Scientist: The target is a DUF2577 domain-containing protein from Clostridium, and the site is a patch of strands and loops, met by a 65-residue minibinder.

Target: MNIGDPYVSILQRMQNQGKKYNPPPIEIGTVTSSDPLTIKVGDQPLTKDNILVADFLLSNYKRKISIPSTSATGTAEDKSISNIAIPDAELSFTDGLKKDDMVACLATSNEQTYILLCRVVKL

Starting binder: SKSLRDRIGEVTYENEMGATVEAIQRDERLTLNLSNVRDLTPEQKVRLMAHGVMKLIQAKDKADQ

How do they fit together?

Colleague: The binder's third strand pairs with the target's backbone at E90, S92 and T94, while its helix lies against target residues including I67, I84 and I86. These structures and all effects on binding are a prediction model's presumably sensible guesses, not measurements.

Scientist: The first candidate has R38->P, M49->I and Q58->E. In the binder's loop, R38 forms a salt bridge with target D101, hydrogen-bonds to the G96 backbone and touches K98 and R119. In its helix, M49 meets target I86 and Q58 meets E77. What happens?

Colleague: It comes out far behind the parent, meaning the best design so far, with no dependable predicted placement. Proline cannot make the salt bridge, but any of the substitutions could be responsible.

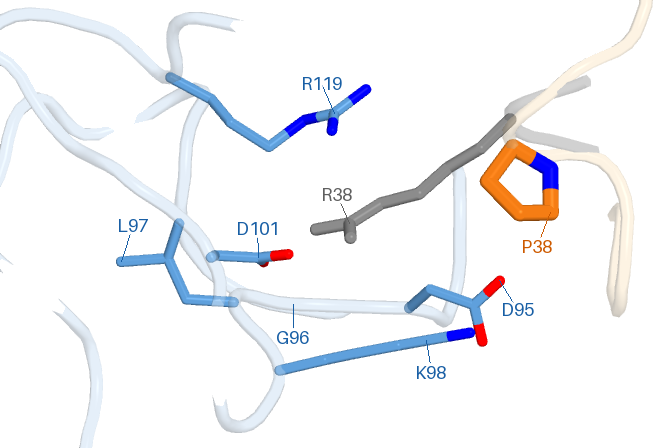
R38->P overlaid on the parent's pose, old side chain gray and new orange, with target D95, G96, K98, D101 and R119 in blue. Here and below, any dashes link polar atoms that lie close in one sampled model; only those that persist from model to model count as bonds in the text.

Scientist: What about V37->Y, where the loop valine rests against target F93?

Colleague: The prediction puts it far behind and cannot place it reliably. Tyrosine is probably too bulky for the space beside F93.

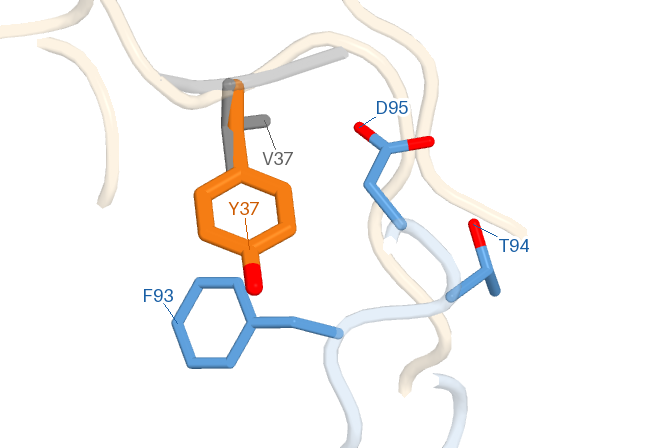
V37->Y overlaid on the parent's pose, near target F93, T94 and D95.

Scientist: Take N33->R, R38->E and H51->D. Strand residue N33 hydrogen-bonds to target S92, R38 pairs with D101, and helix residue H51 touches target A76 and bonds to the T75 backbone.

Colleague: That falls far behind, its position uncertain. Glutamate might repel target D101, though its effect isn't isolated.

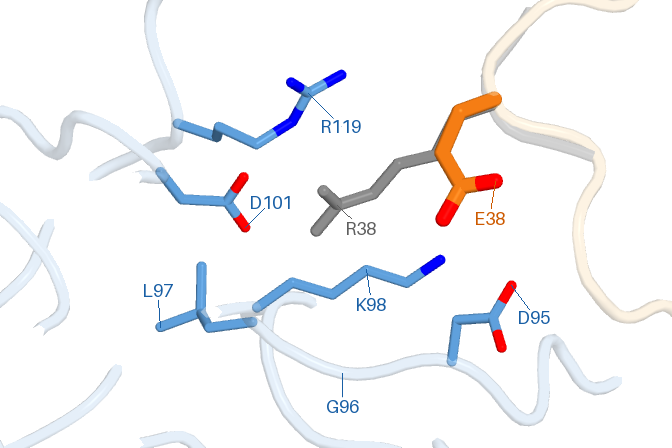
R38->E overlaid on the parent's pose, near target K98, D101 and R119.

Scientist: And L30->T, L32->V and R38->S? The leucines pair with the target strand and touch its A89 and I86 respectively, while R38 reaches D101.

Colleague: It trails by a wide margin, with no trustworthy arrangement. Shorter side chains may sacrifice both nonpolar contact and the salt bridge.

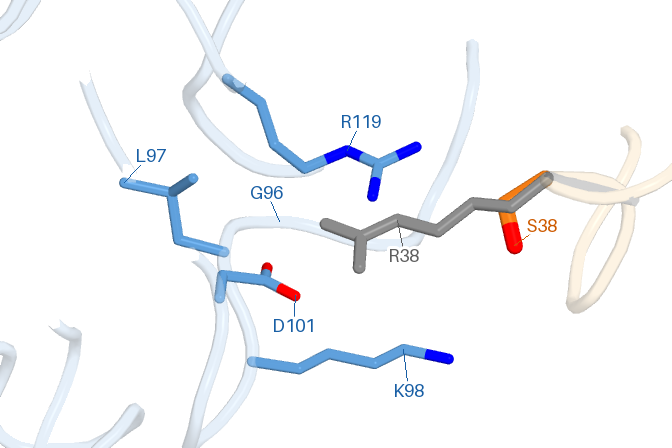
R38->S overlaid on the parent's pose, near target G96, D101 and R119.

Scientist: How does M49->F fare, replacing the methionine against target I86?

Colleague: It lands far behind, and no clear complex emerges. A rigid ring may not fit where flexible methionine does.

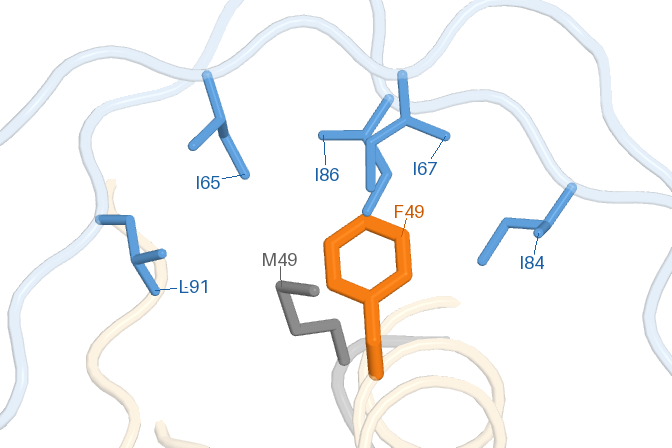
M49->F overlaid on the parent's pose, among target I65, I67, I84, I86 and L91.

Scientist: Consider R38->H, K45->R and Q58->D. R38 bridges to target D101, and from the helix K45 touches target F93 and Q58 touches E77.

Colleague: This comes out far behind, without a settled pose. Histidine, shorter and mostly uncharged, probably replaces arginine poorly, but the other changes may matter too.

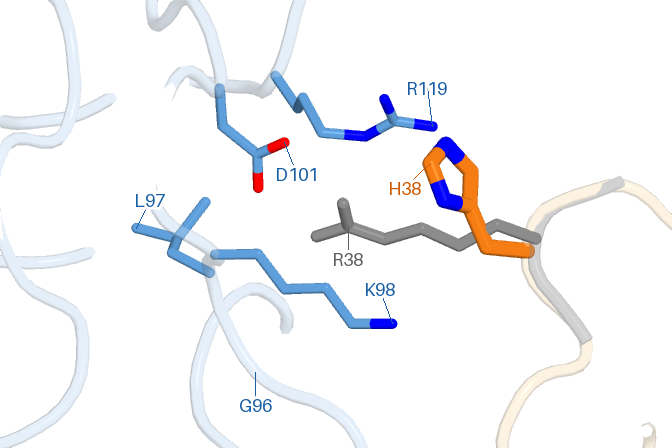
R38->H overlaid on the parent's pose, near target G96, D101 and R119.

Scientist: What of K55->A, at the helix lysine lying against target E77?

Colleague: It drops far behind and cannot be placed with confidence. Losing a positive charge near E77 may contribute, though that contact hardly explains so large an effect.

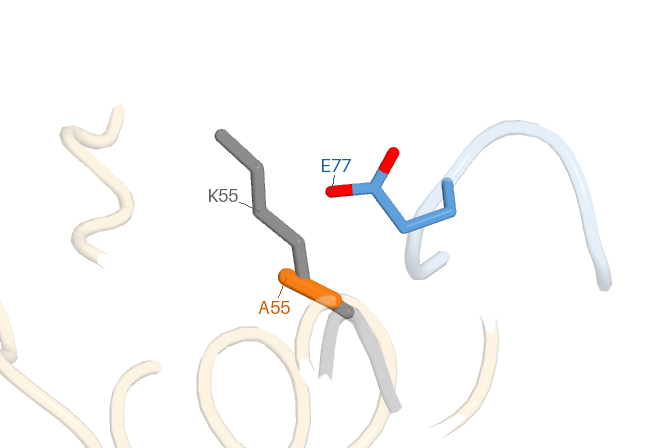
K55->A overlaid on the parent's pose, beside target E77.

Scientist: And H51->D alone, where histidine meets target A76 and the T75 backbone?

Colleague: It comes out ahead in the prediction and becomes the parent. D51 has no steady target contact, but binder L32 gains target A89, V46 gains T70, and D61 hydrogen-bonds to the E77 backbone. Perhaps replacing histidine lets the helix settle differently. The same substitution appeared in a combination that fell far behind, so a group's result can conceal a useful member.

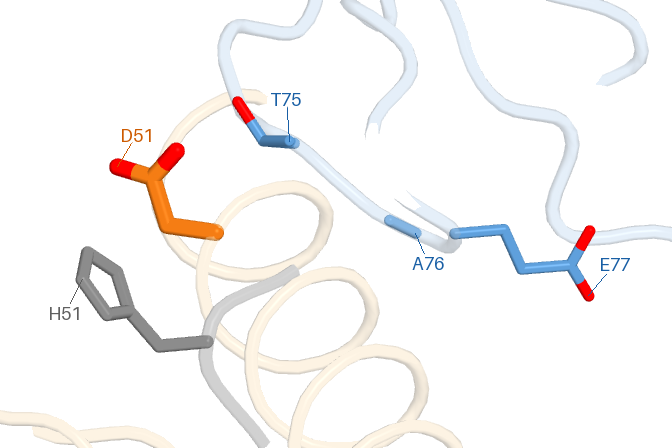
H51->D with target T75, A76 and E77.

Scientist: Now S35->G, A50->V and Q58->E. In this parent, strand residue S35 hydrogen-bonds to target T94, helix residue A50 touches I84, and Q58 bonds to the T75 backbone.

Colleague: The candidate moves ahead, and all three join D51 in the new parent. G35 only grazes target T94 and D95, E58 keeps the T75 bond, and V50 reaches both T70 and I84. Binder M54 gains target A72, while V46 loses T70. Valine may fill space better, but no substitution can be credited individually.

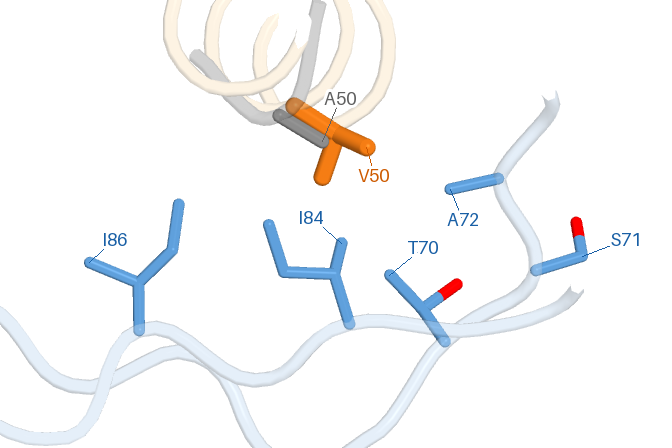
A50->V with target T70, S71, A72, I84 and I86.

Scientist: What follows from L34->R, R47->Y and I57->W? L34, in the paired strand, lies against target L91 and F93. On the helix, R47 hydrogen-bonds to target S71, and I57 just brushes A76 and I84.

Colleague: It finishes far behind, with no reliable docking. A charge among nonpolar residues is a plausible cause, as are the large new rings.

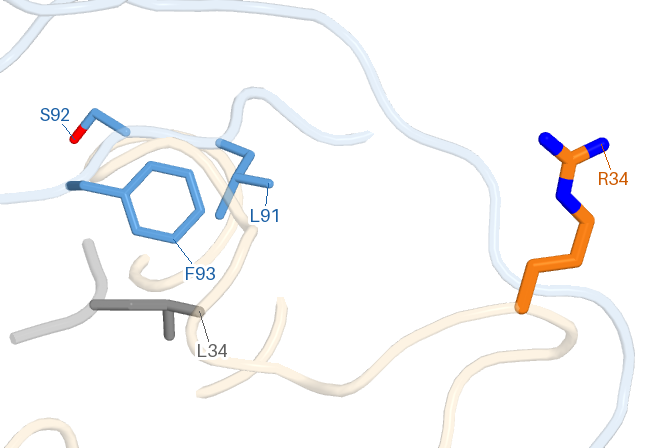
L34->R overlaid on the parent's pose, near target L91, S92 and F93.

Scientist: How about V50->L, where valine touches target T70 and I84?

Colleague: That comes out behind. Leucine keeps I84 but trades T70 for I86. Binder R47 loses its bonds to target S71, and L32 loses A89, suggesting that the longer side chain shifts the fit.

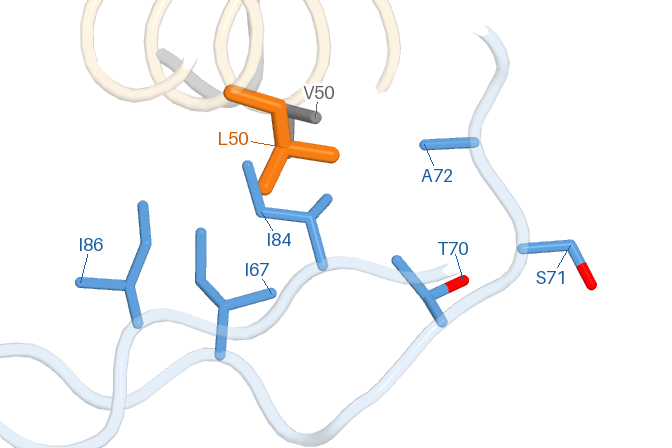
V50->L with target T70, S71, I84 and I86.

Scientist: Next are L34->I, R38->H and M49->F. L34 touches target L91 and F93, R38 bridges to D101, and M49 now meets I65, I67 and L91.

Colleague: The prediction leaves it far behind. I34 keeps leucine's contacts, but H38 retains only target R119, and F49 loses I65. Binder N33 loses its bond to target S92, while L32 gains L91. The losses hint at positions 38 and 49 without separating them.

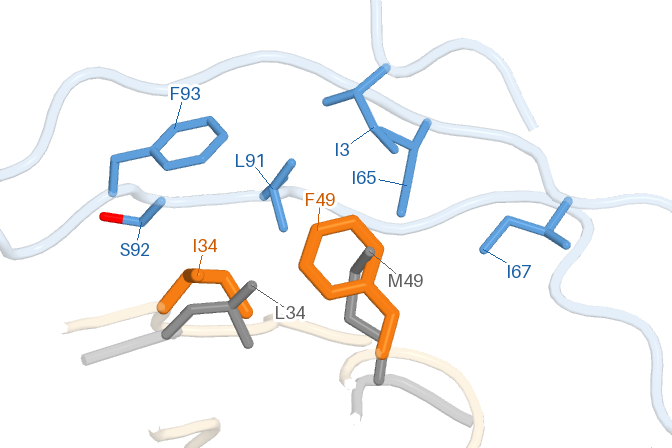
L34->I and M49->F with target I65, I67, L91 and F93.

Scientist: And L30->K, L34->N and R38->L? L30 rests on target A89, L34 on L91 and F93, and R38 pairs with D101.

Colleague: This one is far behind, its placement unresolved. Putting polar groups at nonpolar contacts while removing a salt bridge probably mismatches both areas.

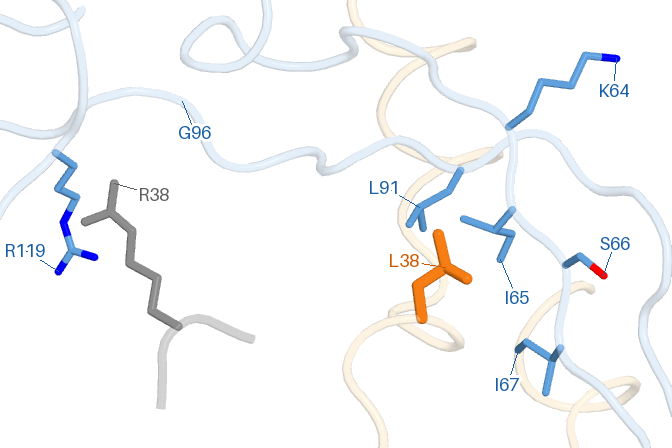
R38->L overlaid on the parent's pose, with target I65, I67, L91, G96 and R119.

Scientist: What does R29->L do? That strand arginine forms a salt bridge with target E90.

Colleague: It comes out about level, so the parent stays. Leucine still lies against E90, which suggests this salt bridge adds little over simple contact.

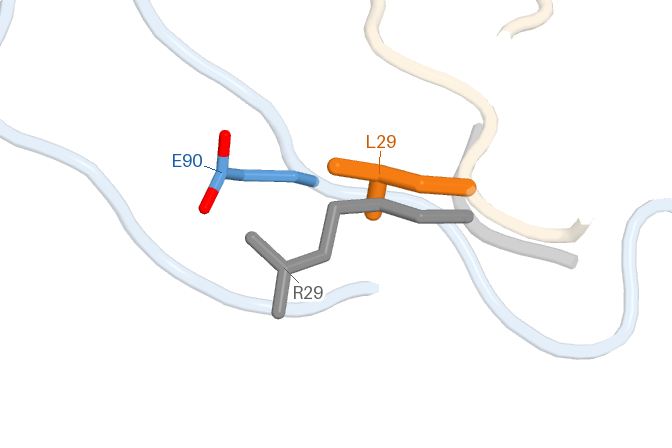
R29->L beside target E90.

Scientist: Suppose G35->S, N36->T and R47->L. G35 skims target T94 and D95, the backbone of loop residue N36 bonds to D95, and R47 bonds to S71.

Colleague: It slips far behind, with no convincing pose. Leucine cannot make arginine's side-chain hydrogen bonds, and the other changes might strain the turn out of the strand.

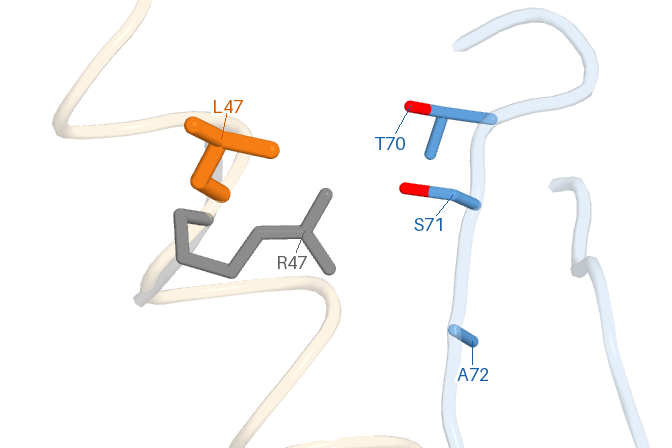
R47->L overlaid on the parent's pose, near target T70, S71 and A72.

Scientist: And V53->M, at the helix valine against target I84 and I86?

Colleague: It roughly ties with the parent and isn't kept. Methionine holds the same contacts, and binder L32 gains target I86. There seems to be room for a longer nonpolar chain, without clear benefit.

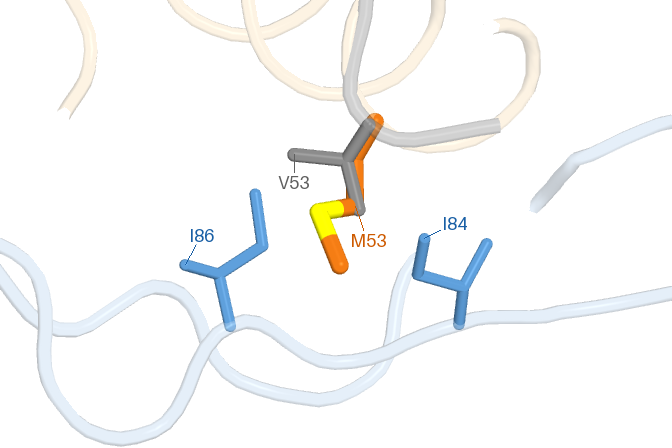
V53->M with target I84 and I86.

Scientist: What about L34->Y alone, at the leucine against target L91 and F93?

Colleague: It comes out far behind, although tyrosine keeps those contacts and the backbone bonds. Binder L32 gains target L91 and M49 gains I86, while V46 loses I67. The ring may disturb neighboring packing, but the contacts don't explain the size of the drop.

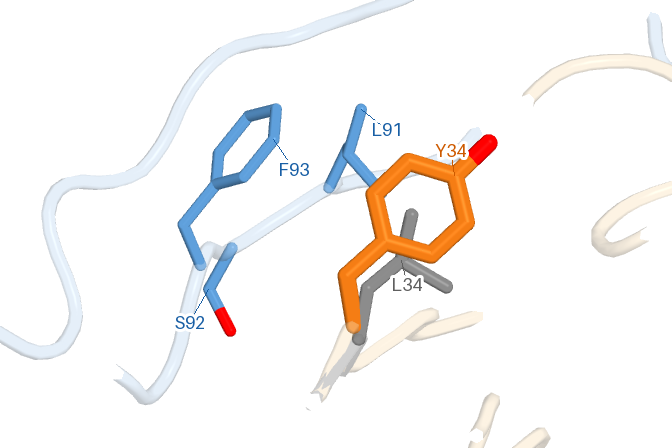
L34->Y with target L91, S92 and F93.

Scientist: And L32->Q? This leucine touches target A89 and pairs with the backbone of E90 and S92.

Colleague: The prediction ranks it far behind and leaves its position in doubt. A polar amide probably suits these nonpolar surroundings poorly.

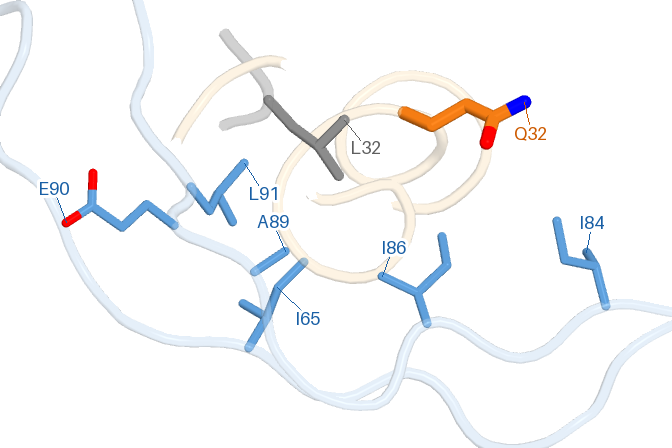
L32->Q overlaid on the parent's pose, near target I86, A89, E90 and L91.

Scientist: Which design is best overall?

Colleague: The one carrying S35->G, A50->V, H51->D and Q58->E. It comes out far ahead of the start, with a confidently predicted interface.

Final binder: SKSLRDRIGEVTYENEMGATVEAIQRDERLTLNLGNVRDLTPEQKVRLMVDGVMKLIEAKDKADQ

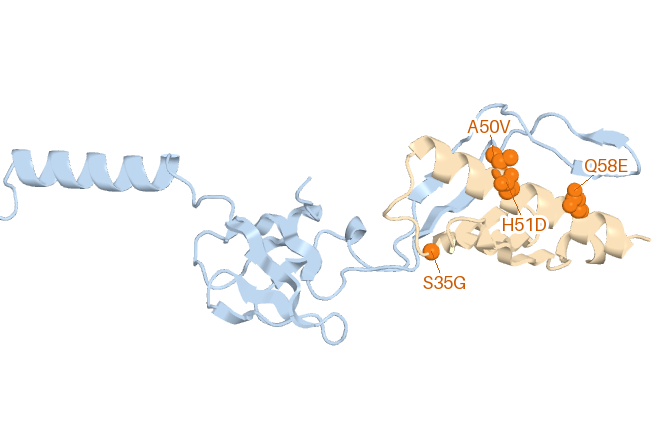
The final complex, target pale blue and binder pale orange, with side chains that differ from the start as orange spheres.

Scientist: So what does this target want from a binder?

Colleague: The predictions favor a strand paired with target E90 through T94, carrying leucines at binder positions 30, 32 and 34. In the following loop they favor compact V37 against target F93 and apparently R38 reaching D101, though neither L30 nor R38 is ever changed alone.

On the binder's helix, they favor flexible, nonpolar M49 against target I65, I67 and L91, valine over leucine at 50, and either valine or methionine at 53. Binder M54 adds nonpolar contact, while R47, E58 and D61 hydrogen-bond to the target's backbone. Aspartate is preferred to histidine at 51, despite making no steady contact.

What they disfavor in the binder is an aromatic ring at 34, 37 or 49, polar glutamine at 32, and trimming K55 to alanine.